Interviewer: The starting design is a nanobody against a protein transporter, possibly just one domain of it. Both chains are numbered sequentially, without an antibody numbering scheme.

Target: MNTEDNQSQIEFTDPIVTQSIFLENTEPSKKEKEHGGNIKFQINAGNSDPTEQGQFIASTVMLTVSNMDDEEGNLVNESNNDPFLIRVTVQADFRWPSNTNADRQKAFLHINAPALLLSYARTHIAVVTEPTRFKAQHIPFIDFTEHNE

Starting nanobody: QVQLVETGGGLVQTGGSLRLSCKASGRLFILLDMGWFRQAPGKERDFVAKIFSAGNVATYADSVKGRFTISRDNASNMVYLLMNNLKPEDTAVYYCAAVKEGNNNSRSPSDYKYWGQGTQVTVSS

This is the structural model for those sequences.
Amino acid sequence: MNTEDNQSQIEFTDPIVTQSIFLENTEPSKKEKEHGGNIKFQINAGNSDPTEQGQFIASTVMLTVSNMDDEEGNLVNESNNDPFLIRVTVQADFRWPSNTNADRQKAFLHINAPALLLSYARTHIAVVTEPTRFKAQHIPFIDFTEHNE
Amino acid sequence: QVQLVETGGGLVQTGGSLRLSCKASGRLFILLDMGWFRQAPGKERDFVAKIFSAGNVATYADSVKGRFTISRDNASNMVYLLMNNLKPEDTAVYYCAAVKEGNNNSRSPSDYKYWGQGTQVTVSS
């Protein structure tokens, strides 16, 4: 016997774009070298410290997709070999039950929420790039389960 | 190249408040995550707070949650650390730091590329 009604699901607000930057590379030879095919994107995620809100814990999660960053944090758009520079950040507010265990919360914040936001960023990038000379750009699959150092 | 200059340190009584400021030079400020670290005498630099380059998303060391607030003003290239309810344990040199946007929860000094000279905060009992 028994069925159990359960538990509140993770809730989130509709994702919004907080940064959207597209610039063609200013060097003519770079524009001719690439038609936008194999650009390597950096994908980065972050979140606010989780806070209690009654029976829920809440956090804002953000994800940035960019080829404007270099490994040293310099402005590289002048020396970047890509035909264009792009940076998109998407964020949403998330809530989950306050009794969620710490490991599941960590996996959610570092894997599931970023993966959700990436689908929105991917769509936004395709829309923004479609009317350009490079046409719609597609982000490759990203595995957020990696624990690289 | 980014240069960081901290101001606003000083002597304050236990329970008091202080606001640190960090001026960043360079047009790349909007691409950088900004953080505050602190170093007590004889200790390593410890993470205090980080604010991401986009939005007002921030994360804090457990020892300062609820007491400290990091914020940024992209129009003036400023980062702030509002410190409330100060304790003697908060006595340290406070450093402004910057890192390229990248690692969620980067809390190690080795993840940060640019550093200020530091400003002393002393909390008297």

How does it sit?

Designer: CDR2 lies on the target's strands, with F52 against target G46 and M62, V57 against N47, S48, T60 and M62, and S53 hydrogen-bonded to R87. Binder T59, Y60 and K65 meet target D49. CDR1 reaches target N74, L75 and R87, while CDR3 touches A45 to N47. Nothing here has been made or measured, so every structure and outcome is a prediction.

Interviewer: The first candidate combines L31→A and F52→P. L31 rests on target R87, and F52 on G46 and M62. Would the pair change predicted binding from the baseline, our best design so far?

Designer: Yes, it is predicted to be far weaker, and no reliable pose emerges. Both positions lose hydrophobic bulk, and proline may distort CDR2, but the blame can't be divided between them.

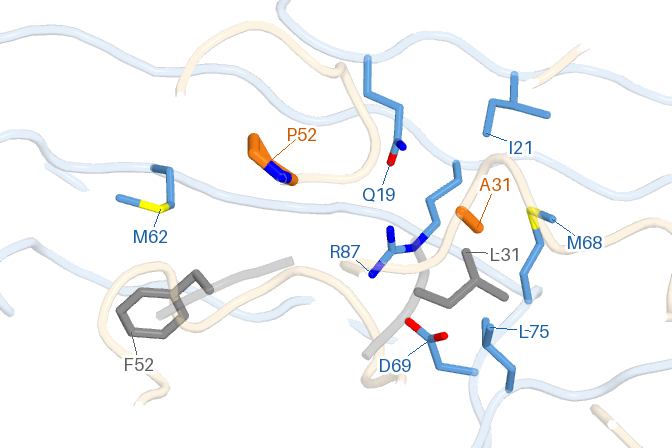
L31→A and F52→P near target M62, L75 and R87, with old side chains gray, new ones orange and target residues blue. In every panel, a dashed line is a polar contact in that particular model; only those that persist from model to model count as bonds in the text.

Interviewer: S53 hydrogen-bonds to target R87. With S53→R, is modelled binding tighter or looser?

Designer: Much looser, without a convincing pose. Arginine probably crowds a spot that suits a small residue, and it brings positive charge up to the target's own arginine.

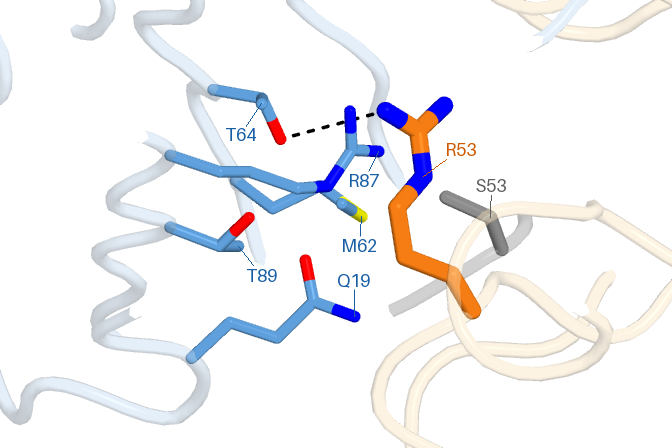
S53→R with target Q19, M62, R87 and T89.

Interviewer: L32 only grazes target G73. Does L32→P hurt predicted binding?

Designer: No, it is essentially unchanged, so the baseline stands. The proline brushes target L75. Binder F29 gains packing on target I21, L23 and M68, while L31 leaves target R87 and T59 loses its bond to D49. Those shifts may cancel out.

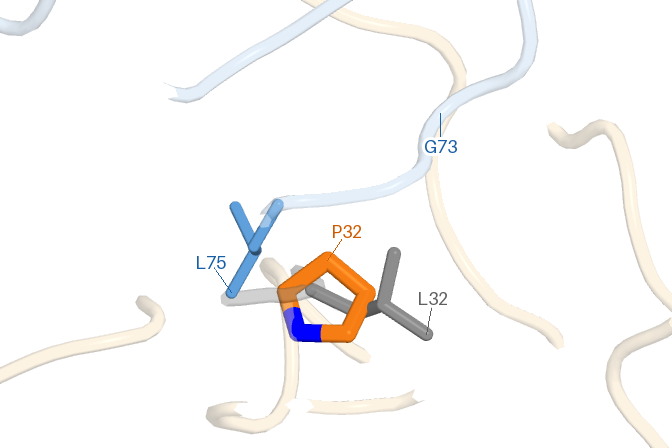
L32→P with target G73 and L75.

Interviewer: T59 hydrogen-bonds to target D49. Gain, loss or no change from T59→H?

Designer: A predicted loss, and the pose becomes uncertain. Histidine can hydrogen-bond too, but its ring probably fits less well beside the aspartate than threonine's short side chain.

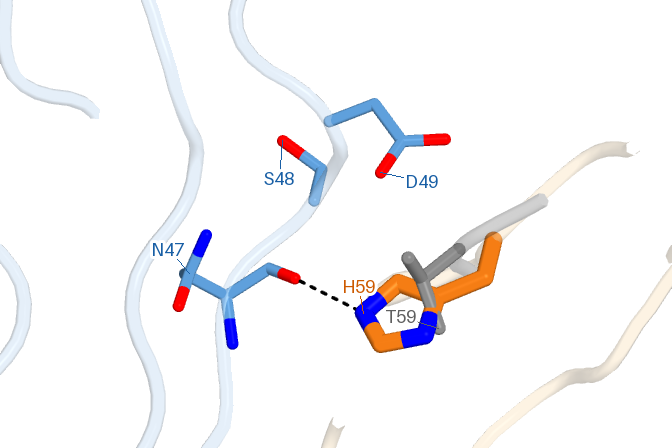
T59→H with target N47, S48 and D49.

Interviewer: In CDR3, E101 lightly touches target N44 and D69. Claim: E101→H and the baseline bind about equally. True or false?

Designer: False; it is predicted to bind better and becomes the baseline. The histidine only skims target D69, G73 and R87, and binder N104 loses its packing on A45, so contacts explain little. Removing a negative charge near the target's acidic loop, D69 to E72, plausibly helps.

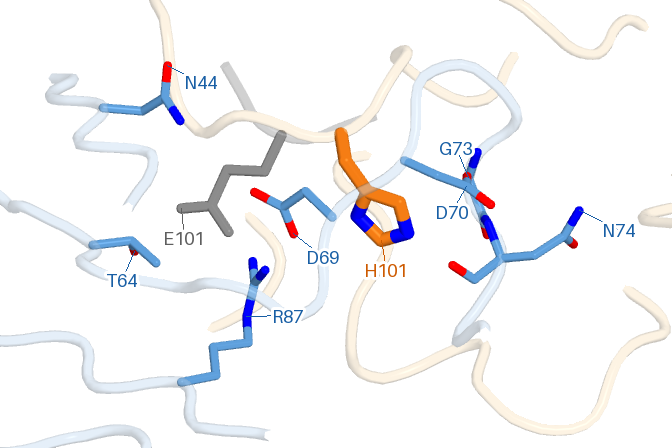
E101→H with target N44, D69, D70, G73 and R87.

Interviewer: N104 now just brushes target A45. Would N104→I make any difference?

Designer: Yes, computed binding is far weaker, with no dependable pose. So slight a contact doesn't account for that. Asparagine may support the loop's shape or polar pairing in ways that branched, nonpolar isoleucine cannot.

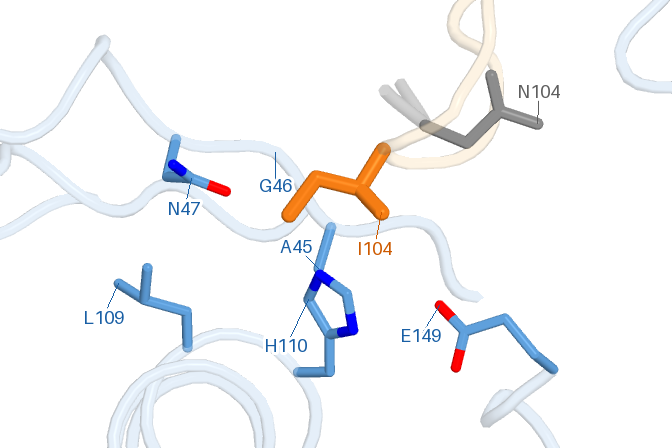
N104→I with target A45, G46 and N47.

Interviewer: K100 makes only glancing contact with target E71. Does K100→T bind more tightly or more loosely?

Designer: More tightly in the prediction, so it is carried forward. Threonine hydrogen-bonds to target D69 and the G73 backbone, and packs against D69, G73, N74 and L75. Its own backbone bonds to target G73 and R87. Binder V99 also settles on target G73, and N104 on H110. A short side chain seems to let CDR3 nestle into this loop, which outweighs lysine's complementary charge.

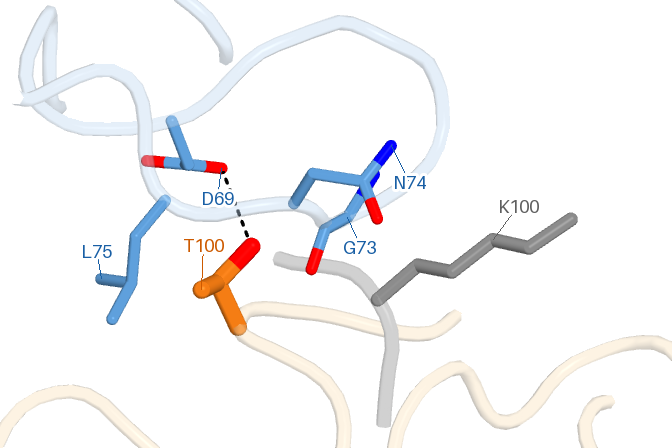
K100→T with target D69, G73, N74 and L75, the old binder laid onto the new pose.

Interviewer: V57 packs against target N47, S48, T60 and M62, and N103 grazes A45. Do V57→T and N103→M together hurt?

Designer: Yes, predicted binding suffers badly. T57 retains only target S48 and M62, while M103 picks up N44. Binder G55 loses a backbone bond to target Q91, and N104 leaves H110. A hydroxyl may suit valine's niche poorly, though either mutation could be responsible.

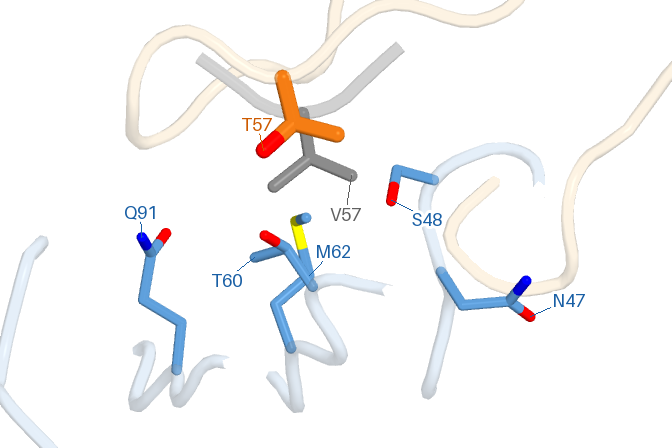
V57→T with target N47, S48, T60 and M62.

Interviewer: L28 has no consistent target contact in the current baseline. Gain, loss or no change from L28→Y?

Designer: A predicted gain, and we keep it. Tyrosine lies against target L75 and N77 and hydrogen-bonds to E78. Its longer reach and polar tip probably suit this mixed hydrophobic and polar edge.

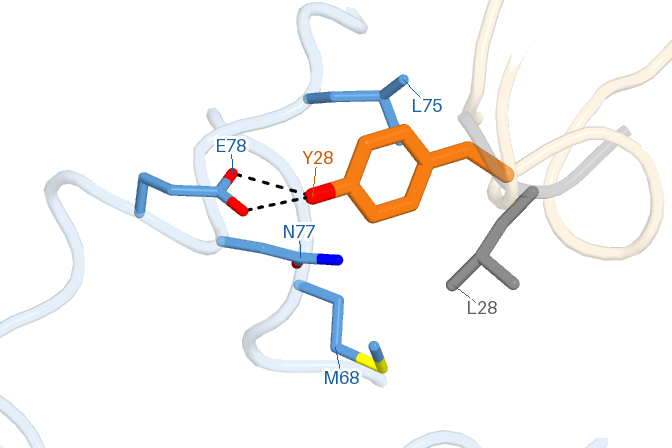
L28→Y with target L75, N77 and E78.

Interviewer: G55 sits in light contact with target T18 and Q91. True or false: G55→Y binds about as well as the baseline?

Designer: False; it is expected to bind worse. Backbone bonds form from Y55 to target Q91 and from binder A58 to target D49, and Y28 bonds to target N77. But binder A54 comes off target T18 and T89. The bulky ring may disturb how the CDR2 turn sits, so added hydrogen bonds need not mean improvement.

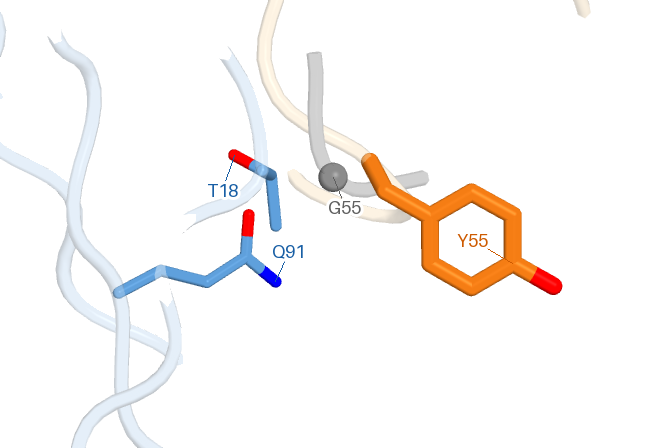
G55→Y with target T18 and Q91.

Interviewer: F52 covers target G46 and M62, and V99 rests on G73. Would F52→S with V99→Q alter binding?

Designer: Yes, it is modelled as much weaker. Serine hardly reaches target M62, and glutamine finds no lasting partner. Binder N56, H101 and N103 gain hydrogen bonds, but S53 loses target R87, L31 loses L75 and A54 loses T18. Giving up hydrophobic packing is the likely cost, although neither mutation is isolated.

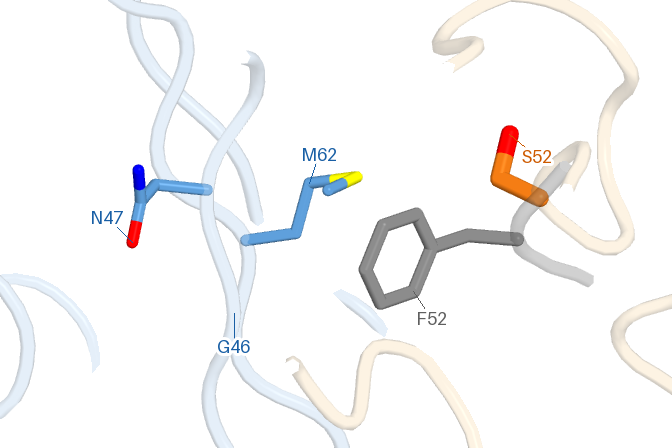
F52→S with target G46, N47 and M62.

Interviewer: Back to V57, seated among target N47, S48, T60 and M62. Is V57→A alone tighter or looser?

Designer: Looser, by prediction. Alanine keeps the other partners but loses target N47, which binder F52 now touches. Together with the threonine candidate, that suggests the niche wants valine's size and nonpolar surface.

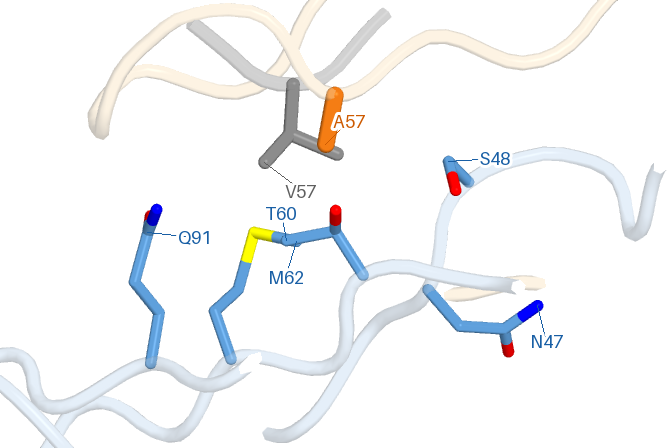
V57→A with target N47, S48, T60 and M62.

Interviewer: S53 bonds to target R87, and T100 to D69 and G73. Does combining S53→Y with T100→V hurt?

Designer: Yes, the predicted loss is large. Y53 trades target R87 for bonds to T18 and T89 and packing on Q19, M62 and T89, while binder A54 loses T18, Q19 and T89. V100 keeps its packing and backbone bonds but has no hydroxyl to offer target D69 or G73. Crowding at 53 would fit the arginine result, yet the missing hydroxyl may matter too.

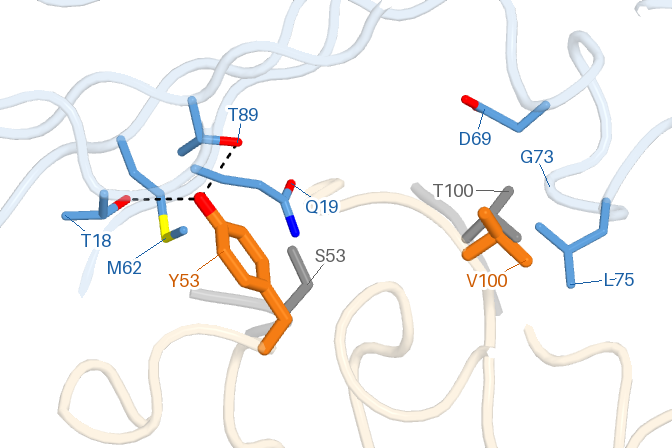
S53→Y and T100→V with target T18, Q19, M62, D69, G73 and T89.

Interviewer: G102 grazes target A45, and Y114 hydrogen-bonds to the backbone of target L75. Gain, loss or no change from G102→S with Y114→W?

Designer: A computed gain, making this the baseline. Tryptophan packs against target L75, while serine only skims N44 and A45. Binder N104 gains packing on target N47, and K113 on G73. In exchange, Y28 leaves target N77, H101 leaves G73, and T100 loses its backbone-to-backbone bond with G73. A broad ring on leucine is plausibly helpful, but serine could contribute by steadying the loop.

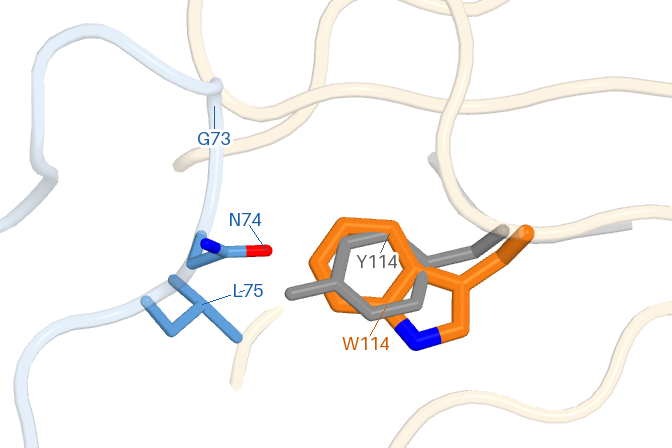
Y114→W with target G73, N74 and L75.

Interviewer: T100 holds target D69, G73, L75 and R87, and W114 lies on L75. Claim: reverting both, T100→K and W114→Y, leaves binding about equal. True or false?

Designer: False; predicted binding is far worse. Lysine packs only on target D70, and tyrosine scarcely touches E72. Binder H101 loses a bond to target D69, and farther away A54 loses Q19 and G55 loses Q91. This fits the earlier advantage of threonine over lysine, without separating the two reversions.

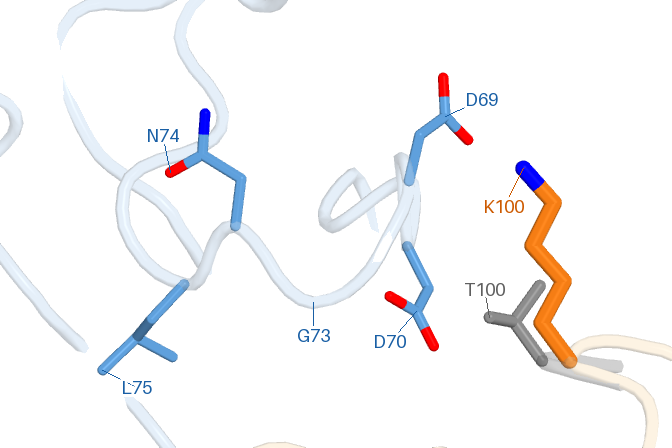
T100→K with target D69, D70, G73, N74 and L75.

Interviewer: Which design comes out best overall?

Designer: The one carrying L28→Y, K100→T, E101→H, G102→S and Y114→W. It is predicted to bind far better than the start, with a confidently modelled interface.

Final nanobody: QVQLVETGGGLVQTGGSLRLSCKASGRYFILLDMGWFRQAPGKERDFVAKIFSAGNVATYADSVKGRFTISRDNASNMVYLLMNNLKPEDTAVYYCAAVTHSNNNSRSPSDYKWWGQGTQVTVSS

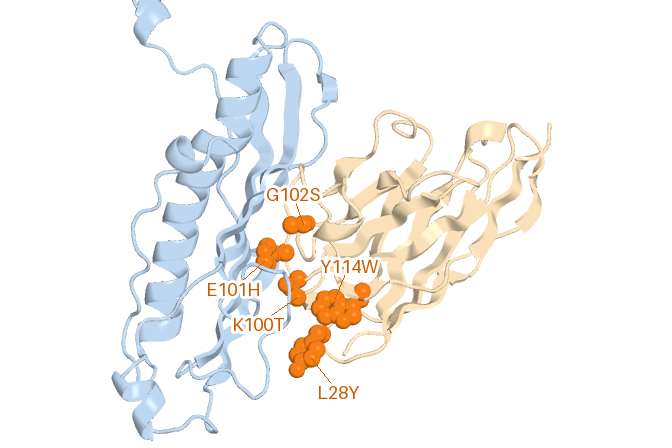
The whole final complex, with the target pale blue, the binder pale orange and side chains that differ from the start as orange spheres.

Interviewer: So what does this target want from a binder?

Designer: On the strands, the predictions favor keeping CDR2 as it starts. That means hydrophobic F52 and V57 over target M62, a small hydrogen-bonding S53 at target R87, compact A54 and G55 near target T18 and Q91, and T59 at target D49.

At the target's loop from D69 to L75, they favor a short hydroxyl-bearing residue at binder position 100 and histidine over glutamate at 101. Target L75 is best covered by Y28, L31 and W114, though tryptophan's benefit is seen only alongside S102. Binder 104, by target N47, fares better as asparagine than as isoleucine.

They argue against bulk at binder 53, 55 or 59, against shrinking the hydrophobic residues over target M62, and against lysine at 100, however attractive it looks beside an acidic loop.